The binder covers a patch of its target built from one face of a helix, a loop and the edges of neighbouring strands. Greasy side chains lie at its centre, acidic ones are scattered around them, and the loop and strands offer backbone groups for hydrogen bonding. The target is a Peptidase A2 domain-containing protein from Bacillota, and the binder is a 63-residue minibinder of three helices.

Target sequence: MVKLKLKYGLPFCSIKLTYQEKVIALDNVLIDTGSGGTVLKMDKVEEIGITIEPNDTIETISGVGGSEFVYKKKVDLINLGDLSKENFKVEIWVMDYGFDINGIVGMDLLKAVGVVIDLKKMVVGEA

Starting binder: QPPTSKDLMLIGKKAFKEVEKRGGNEEDFVKEVEKELEKKGFLKYFFELLPLFLNFWRQVKSQ

Predicted starting complex, target first:
């Protein structure tokens, strides 16, 4: 199980990433069932060597204030508490919002690991 | 001293939006990237970074 914290009325948690044997824990990650994709902050993932490369997929995403650009990277492991997914593709975004957010876990990861979000107990766990 | 992935993505975004605003092509984008790299003190990395920016343009334009 992983603990949720309310910030601005929204559920935040921590996740863990493994890339080429390097590990980072990211806090201030939003759980967002309204997002199809899982998006991580570019400066944070660069700390474990995730950087843009000439062959990486680039996509345009639409947002408030116009188009934004992401690149995709396959991480070796992504953990949501004890739940995990191997070889998982995430979107990498600059994510400069003026408040402390390091990522958004979307429906792609939530479905892949199979979660229950318990808003009374403020946890995410196995279904 | 080298540009970060954040520097590169912001340069690509700015160059793309400037070129799209005036209806420019891939060659115009490359010139704009060079200009942005120079503004940020990264001009010496231009040739090393060119494949990355060409990929950026081509993938974004194909969407």
């Amino acid at each position: 199980m992983v603990k949720l914290k309310l910030k601005y009325g929204l559920p935040f948690c921590s996740i863990k990433l493994t890339y080429q044997e390097k590990v980072i824990a990211l806090d201030n990650v939003l759980i967002d069932t309204g997002s199809g994709g899982t998006v991580l902050k570019m400066d944070k993932v660069e700390e474990i060597g995730i950087t843009i490369e000439p062959n990486d997929t680039i996509e345009t995403i639409s947002g408030v204030g116009g188009s934004e650009f992401v690149y995709k990277k396959k991480v070796d492991l992504i953990n949501l508490g004890d739940l995990s997914k191997e070889n998982f593709k995430v979107e990498i975004w600059v994510m400069d919002y003026g408040f402390d957010i390091n990522g958004i876990v979307g429906m792609d990861l939530l479905k892949a690991v199979g979660v229950v979000i318990d808003l009374k107990k403020m946890v995410v766990g196995e279904a | 001293q080298p540009p970060t992935s954040k520097d590169l993505m912001l340069i690509g975004k700015k160059a793309f939006k400037e070129v799209e605003k005036r209806g420019g092509n891939e060659e115009d984008f490359v010139k704009e990237v060079e200009k942005e790299l120079e503004k940020k003190g990264f001009l010496k990395y231009f040739f090393e970074l060119l494949p990355l920016f060409l990929n950026f343009w081509r993938q974004v334009k194909s969407q």

On the target, the greasy part comprises Met42, Ile52, Pro54, Ile58, Phe69, Val70 and Val94, and the acidic part includes Asp43, Glu46, Glu68 and Asp96. The binder meets them with helices 1 and 3. From helix 1, Met9 and Phe16 supply greasy contacts, while Lys6 and Lys13 form salt bridges. From helix 3, Leu52 and Phe56 pack against the target, and Asn55, Gln59 and the nearby Gln63 hydrogen-bond to its backbone.

Structures and outcomes alike were computed, not measured: each effect comes from comparing a structure prediction model's interface scores for two designs. Each candidate below was compared with the parent, the best design up to that point.

## Trial 1: L10P

This candidate replaced Leu10, in the binder's helix 1, with proline. It scored far below the parent, which was kept. Leu10 had rested against the target's Val94; the model gave no reliable placement for Pro10. Proline generally disrupts helices, so the likely harm was to helix 1 itself, beyond the loss of one greasy contact.

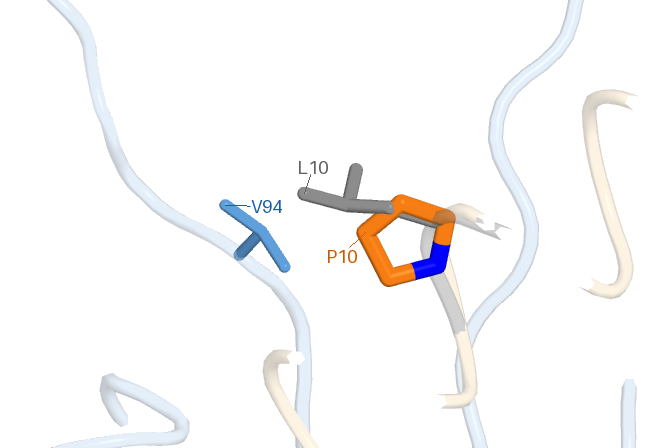
Close-up of L10P with the target's Val94, showing the old side chain in gray, the new one in orange and the target residue in blue. Only one of the repeated predictions is pictured each time, with dashes for its possible hydrogen bonds; the text follows the consensus of the predictions, so the two can differ.

## Trial 2: M9V

Here Met9, in the middle of helix 1, became valine. Predicted binding was essentially unchanged, and the parent stayed. Met9 had touched the target's Met42, Ile52, Phe69 and Val70; the shorter Val9 kept only Met42 and Phe69. Elsewhere, Ser5 gained a hydrogen bond to Glu46, while Lys17 lost one to the backbone of Ser67. Valine is smaller but still greasy, which may be why the swap was tolerated.

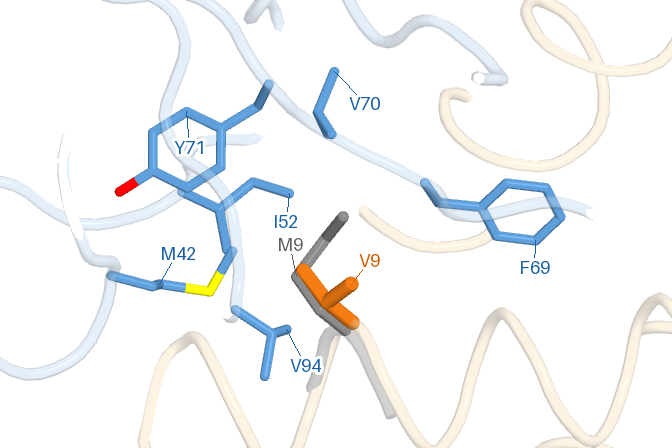
Close-up of M9V with the target's Met42, Ile52, Phe69, Val70, Tyr71 and Val94.

## Trial 3: Q59K

The replacement put lysine at Gln59, on helix 3. It was predicted to diminish binding, so the parent remained. The Gln59 side chain had hydrogen-bonded to the backbone of the target's Asp56 and Ile58 while lying against Thr57. No dependable position emerged for Lys59. A charged amine probably cannot stand in for glutamine's neutral amide here.

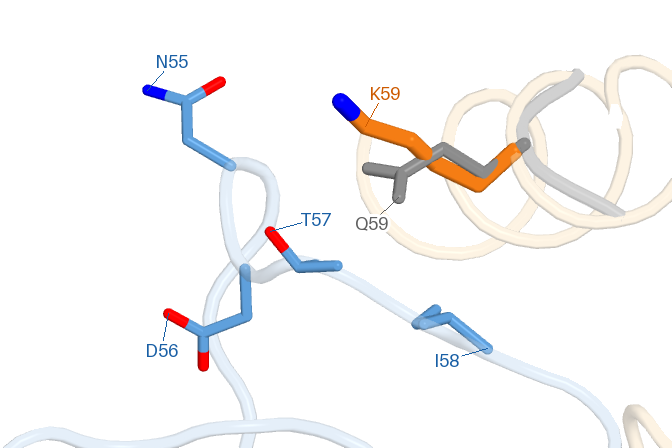
Close-up of Q59K with the target's Asn55, Asp56, Thr57 and Ile58.

## Trial 4: M9Q, F16Y

Two helix 1 residues changed together: Met9 to glutamine and Phe16 to tyrosine. The candidate came out behind in the prediction and was dropped. Met9 had covered Met42, Ile52, Phe69 and Val70, and Phe16 had also packed on Phe69. Neither new side chain was placed with confidence. Both replacements brought polar groups to a greasy area, a plausible cause, though the pair cannot be separated.

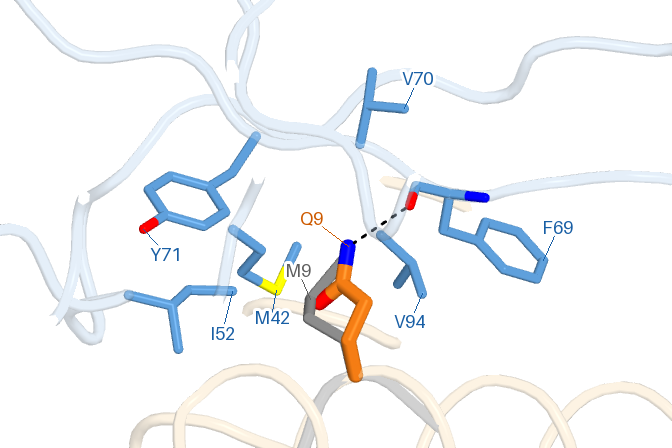
Close-up of M9Q with the target's Met42, Ile52, Phe69, Val70, Tyr71 and Val94.

## Trial 5: L8V, L52F, F56V

This candidate combined L8V on helix 1 with L52F and F56V on helix 3. It scored below the parent, which was retained. Leu8 had been only near Ile52, whereas Leu52 had packed on Ile52 and Pro54, and Phe56 on Ile58 and Phe69. The new contacts could not be read reliably. All three replacements stayed greasy, so altered size and shape are the likelier problem, with no single culprit identified.

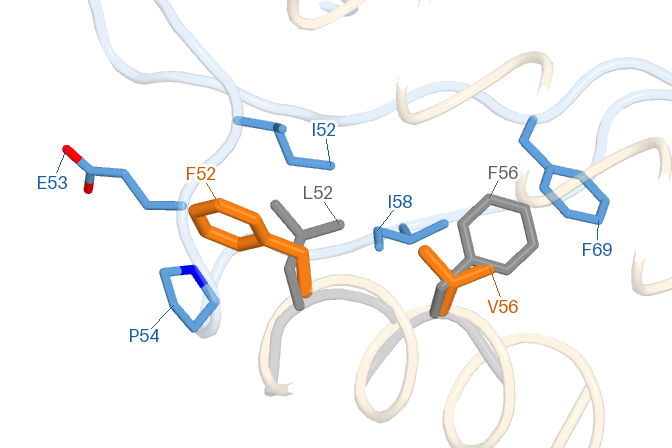
Close-up of L52F and F56V with the target's Ile52, Glu53, Pro54, Ile58 and Phe69.

## Trial 6: L52I

Leu52, on helix 3, was replaced by isoleucine. The complex was predicted to be strongly stabilized, and the candidate became the new parent, carrying Ile52 forward. The new side chain kept the contacts with the target's Ile52 and Pro54 and added Glu53. Pro51 also met Pro54, and Ser5 hydrogen-bonded to Glu46, although Leu10 lost Val94. Isoleucine is as greasy as leucine but branches differently, which may suit this loop; the contacts only partly account for so large a gain.

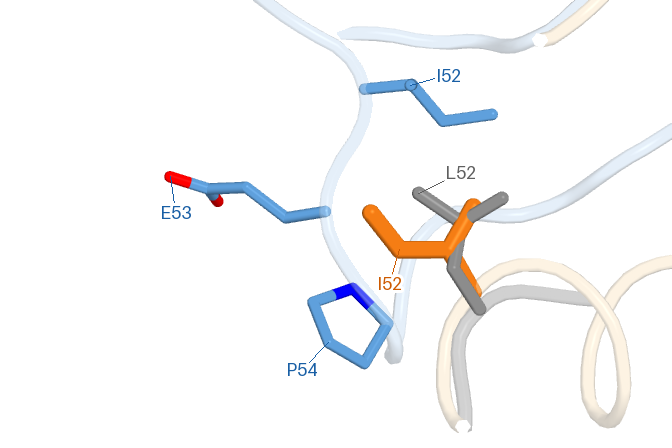
Close-up of L52I with the target's Ile52, Glu53 and Pro54.

## Trial 7: L10Y, P51E, Q63N

The replacements were L10Y on helix 1, P51E on helix 3 and Q63N near the binder's end. Predicted binding was greatly reduced, and the parent stood. Tyr10 actually gained packing on Val94 and a hydrogen bond to Asp96, and Glu51 still touched Pro54. Gln63, however, had hydrogen-bonded to Thr60 and to the backbone of Ile58 and Thr60, and Asn63 held none of this. Asparagine's shorter side chain may not reach, but the trio leaves the blame unassigned.

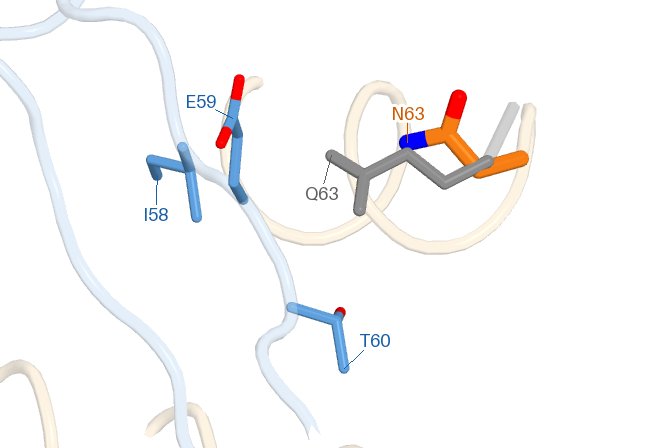
Close-up of Q63N with the target's Ile58, Glu59 and Thr60.

## Trial 8: N25D

Asn25, in a loop away from the target, became aspartate. The candidate was predicted to destabilize the complex, so nothing was carried forward. Neither the old nor the new residue had a steady contact with the target. The replacement adds a negative charge, but the interface contacts do not explain the drop.

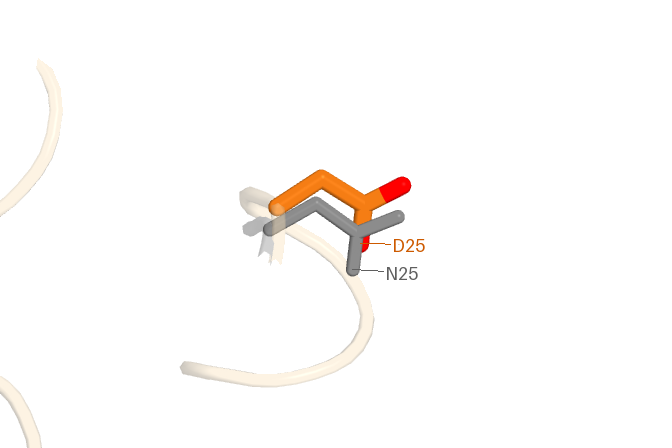
Close-up of N25D, with no target residue close enough to be drawn.

## Trial 9: G12A, V60A

Two alanines came in together, at Gly12 on helix 1 and Val60 on helix 3. The candidate came out ahead in the prediction and became the parent, so Ala12 and Ala60 joined Ile52. Residue 12 had no steady target contact before or after, while residue 60 kept its packing on Phe69 despite being smaller. Alanine generally favors helix more than glycine does, so a steadier helix 1 may have helped; the contributions remain unseparated.

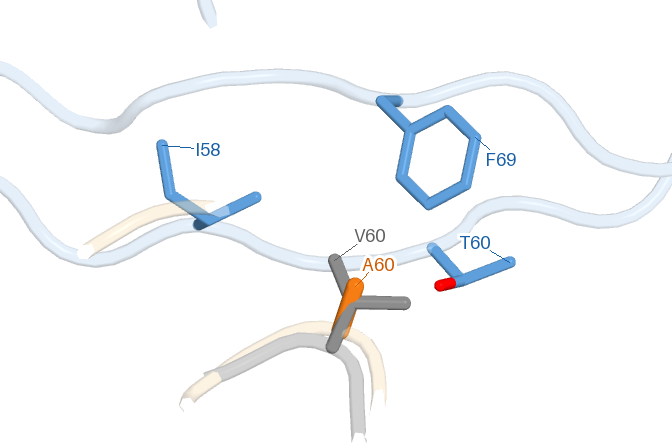
Close-up of V60A with the target's Ile58, Thr60 and Phe69.

## Trial 10: Q1N, N25D, E48D

This candidate joined Q1N at the start of the chain, N25D in the loop and E48D on helix 3. It fell far below the parent, which was kept. None of the three positions held a steady target contact in either design. N25D had already been unfavorable alone, in an earlier parent, but the contacts do not reveal why this combination fared so badly.

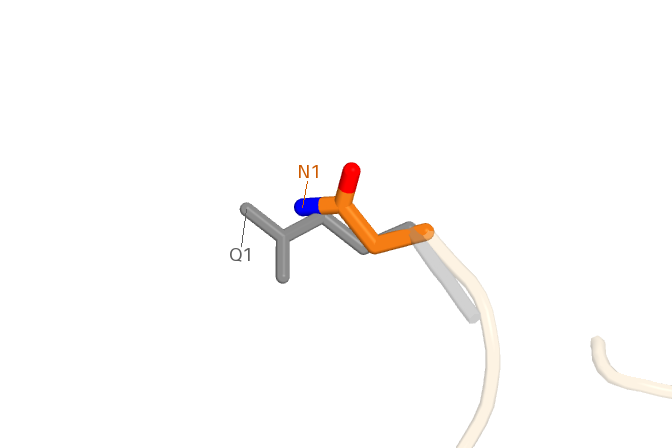
Close-up of Q1N, with no target residue close enough to be drawn.

## Trial 11: M9T, K17R, Q59L

M9T and K17R altered helix 1, and Q59L altered helix 3. Together they were predicted to diminish binding severely, and the parent was unchanged. Thr9 kept Met42 and Phe69 and reached Val94, but lost Ile52 and Val70. Arg17 lost the hydrogen bond to the backbone of Ser67, and Leu59 kept only its packing on Ile58. Leucine cannot make glutamine's side-chain hydrogen bonds, a likely part of the cost, though not a proven share.

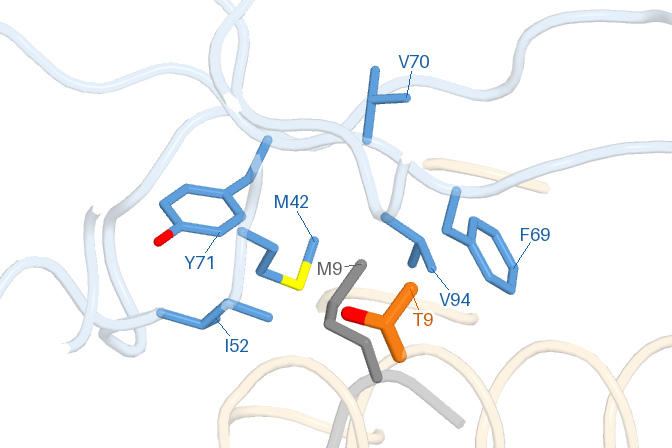
Close-up of M9T with the target's Met42, Ile52, Phe69, Val70, Tyr71 and Val94.

## Trial 12: L54I

Leu54, on helix 3, was replaced by isoleucine. The candidate scored below the parent and was set aside. Residue 54 had no steady target contact either way, so the interface offers no reason. The same exchange two positions earlier had the opposite predicted effect: its value depends on location.

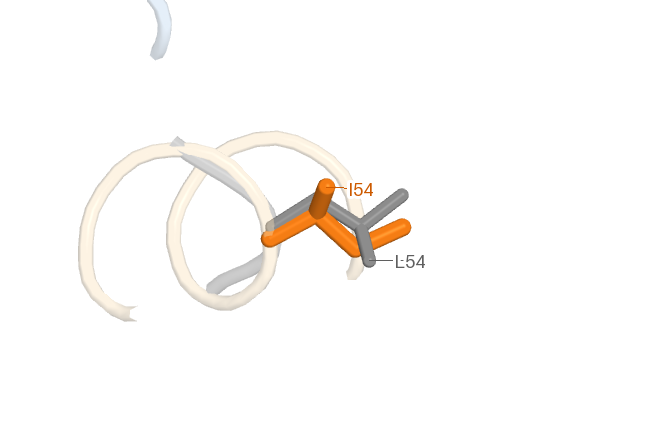
Close-up of L54I, with no target residue close enough to be drawn.

## Trial 13: S5A, K13N, I52L

Helix 1 received S5A and K13N, while I52L restored leucine on helix 3. Predicted binding was much reduced, and the parent held. The Ser5 side chain had hydrogen-bonded to the backbone of Ile52, a bond alanine cannot make. Lys13 lost its salt bridge with Glu68, although Asn13 hydrogen-bonded to the backbone of Phe69. Leu52 sat only loosely near Ile52, Glu53 and Pro54. Lys17 gained a salt bridge with Glu68, evidently insufficient compensation. Lost polar pairing and looser packing both fit, without separating the three.

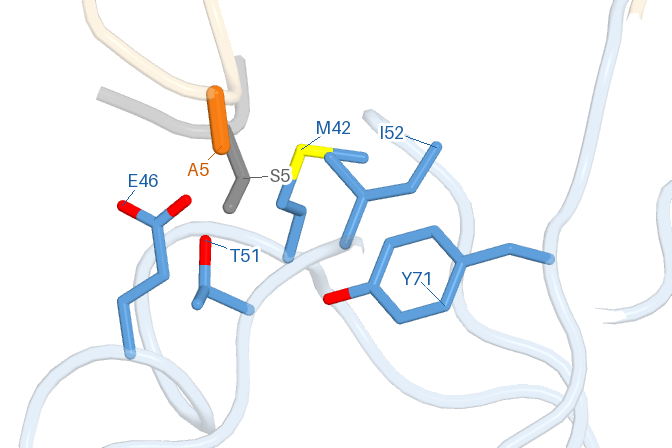
Close-up of S5A with the target's Met42, Glu46, Thr51, Ile52 and Tyr71.

## Trial 14: M9R

Met9 was replaced by arginine. This alone was predicted to destabilize the complex strongly, and the parent was retained. Methionine had packed on Met42, Ile52, Phe69 and Val70; Arg9 had no trustworthy placement. A positive charge is probably poorly suited to this greasy patch.

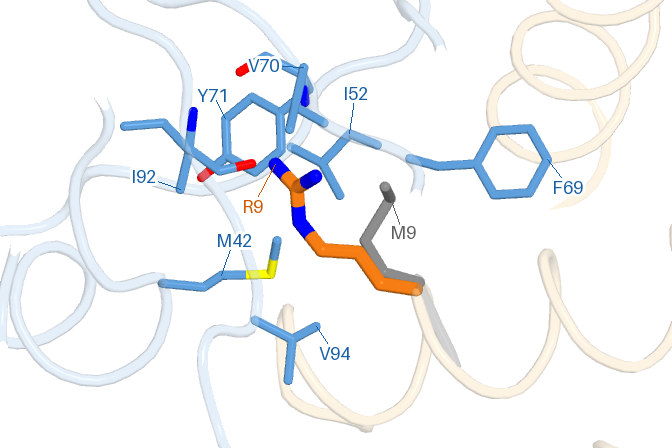
Close-up of M9R, laid onto the earlier design's pose, with the target's Met42, Ile52, Phe69, Val70, Tyr71, Ile92 and Val94.

## Trial 15: L10F

At Leu10, on helix 1, phenylalanine was introduced. The candidate came out behind in the prediction, leaving the parent in place. Leu10 had packed on Val94, but Phe10 made no steady contact. Lys6 also lost its packing on Asp43, and Lys17 its hydrogen bond to the backbone of Ser67. The bulkier ring may simply fit less well.

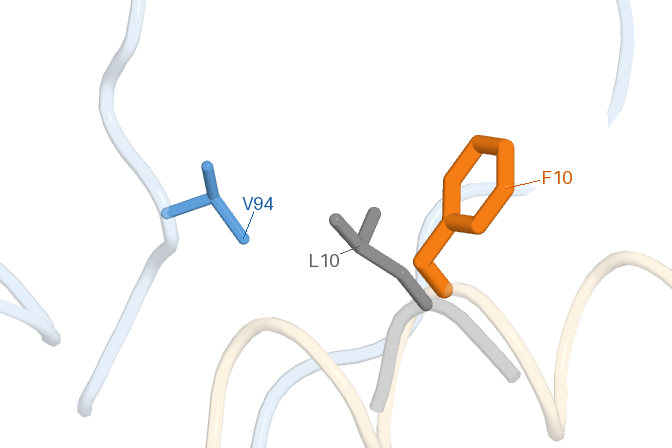
Close-up of L10F with the target's Val94.

## Trial 16: K6N, F16I

Both replacements fell on helix 1: Lys6 to asparagine and Phe16 to isoleucine. The candidate scored far below the parent and was not adopted. Lys6 had formed salt bridges with Asp43 and Asp96 and packed on Val94, while Phe16 had packed on Phe69. The new side chains lacked reliable placements. Neutral asparagine cannot form those salt bridges, and isoleucine lacks an aromatic ring; either loss could matter.

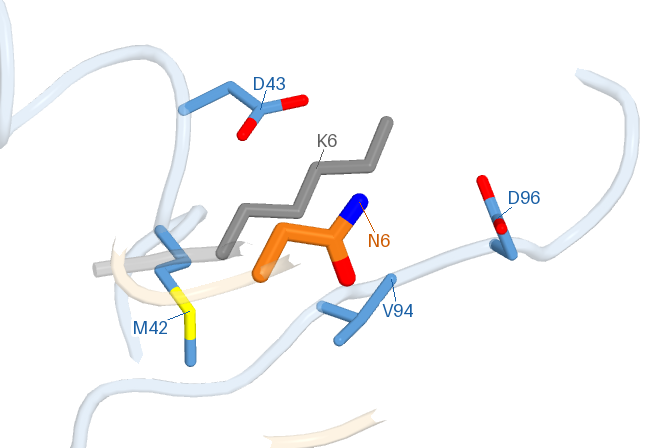
Close-up of K6N with the target's Met42, Asp43, Val94 and Asp96.

## Trial 17: Q1N, E27D, F47K

This candidate carried Q1N at the chain's start, E27D on helix 2 and F47K on helix 3. Predicted binding was improved, and all three replacements were adopted. None of these positions had a steady target contact before or after. The contacts therefore do not explain the gain, nor can it be assigned to one replacement.

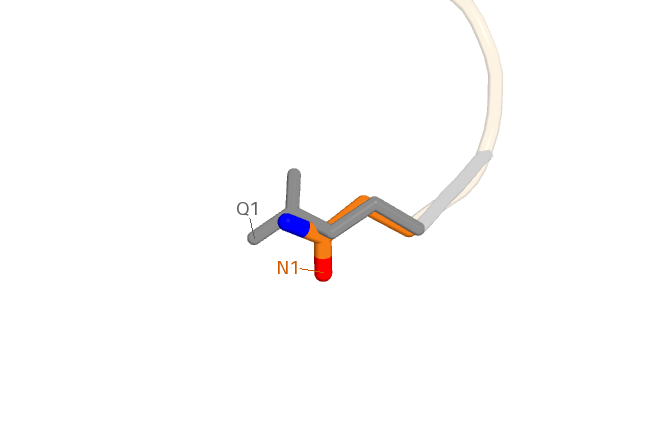
Close-up of Q1N, with no target residue close enough to be drawn.

## The overall best and what this target wants

The last candidate was the overall best, predicted to bind far better than the starting design. It carries Q1N, G12A, E27D, F47K, L52I and V60A.

Final binder: NPPTSKDLMLIAKKAFKEVEKRGGNEDDFVKEVEKELEKKGFLKYFKELLPIFLNFWRQAKSQ

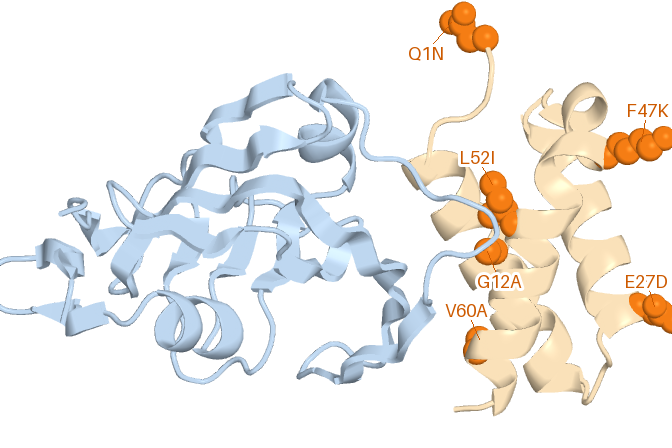
The whole final complex, with the target in pale blue, the binder in pale orange and the side chains that differ from the start as orange spheres.

The predictions favor a greasy side chain at position 9, over Met42, Phe69 and Val70: methionine and valine scored alike, whereas arginine alone was very unfavorable. Position 10 favors leucine over proline or phenylalanine. At 52, isoleucine clearly beat leucine against the Ile52–Pro54 loop. Phenylalanine at 16 and 56 looks worth keeping, though its replacements were tested only in combinations.

Polar positions need matching partners. Gln59 suits the backbone of Asp56 and Ile58, and lysine alone was unfavorable there. Lysines at 6 and 13 suit the acidic Asp43, Asp96 and Glu68, while Ser5 and Gln63 suit nearby backbone groups; evidence for these four comes only from combined replacements. Small alanine at 60 is compatible with Phe69, but its separate benefit is unknown.

The predictions advise against proline within helix 1, charge at position 9 and aspartate at 25. They also caution that residues without target contacts can matter, as L54I showed.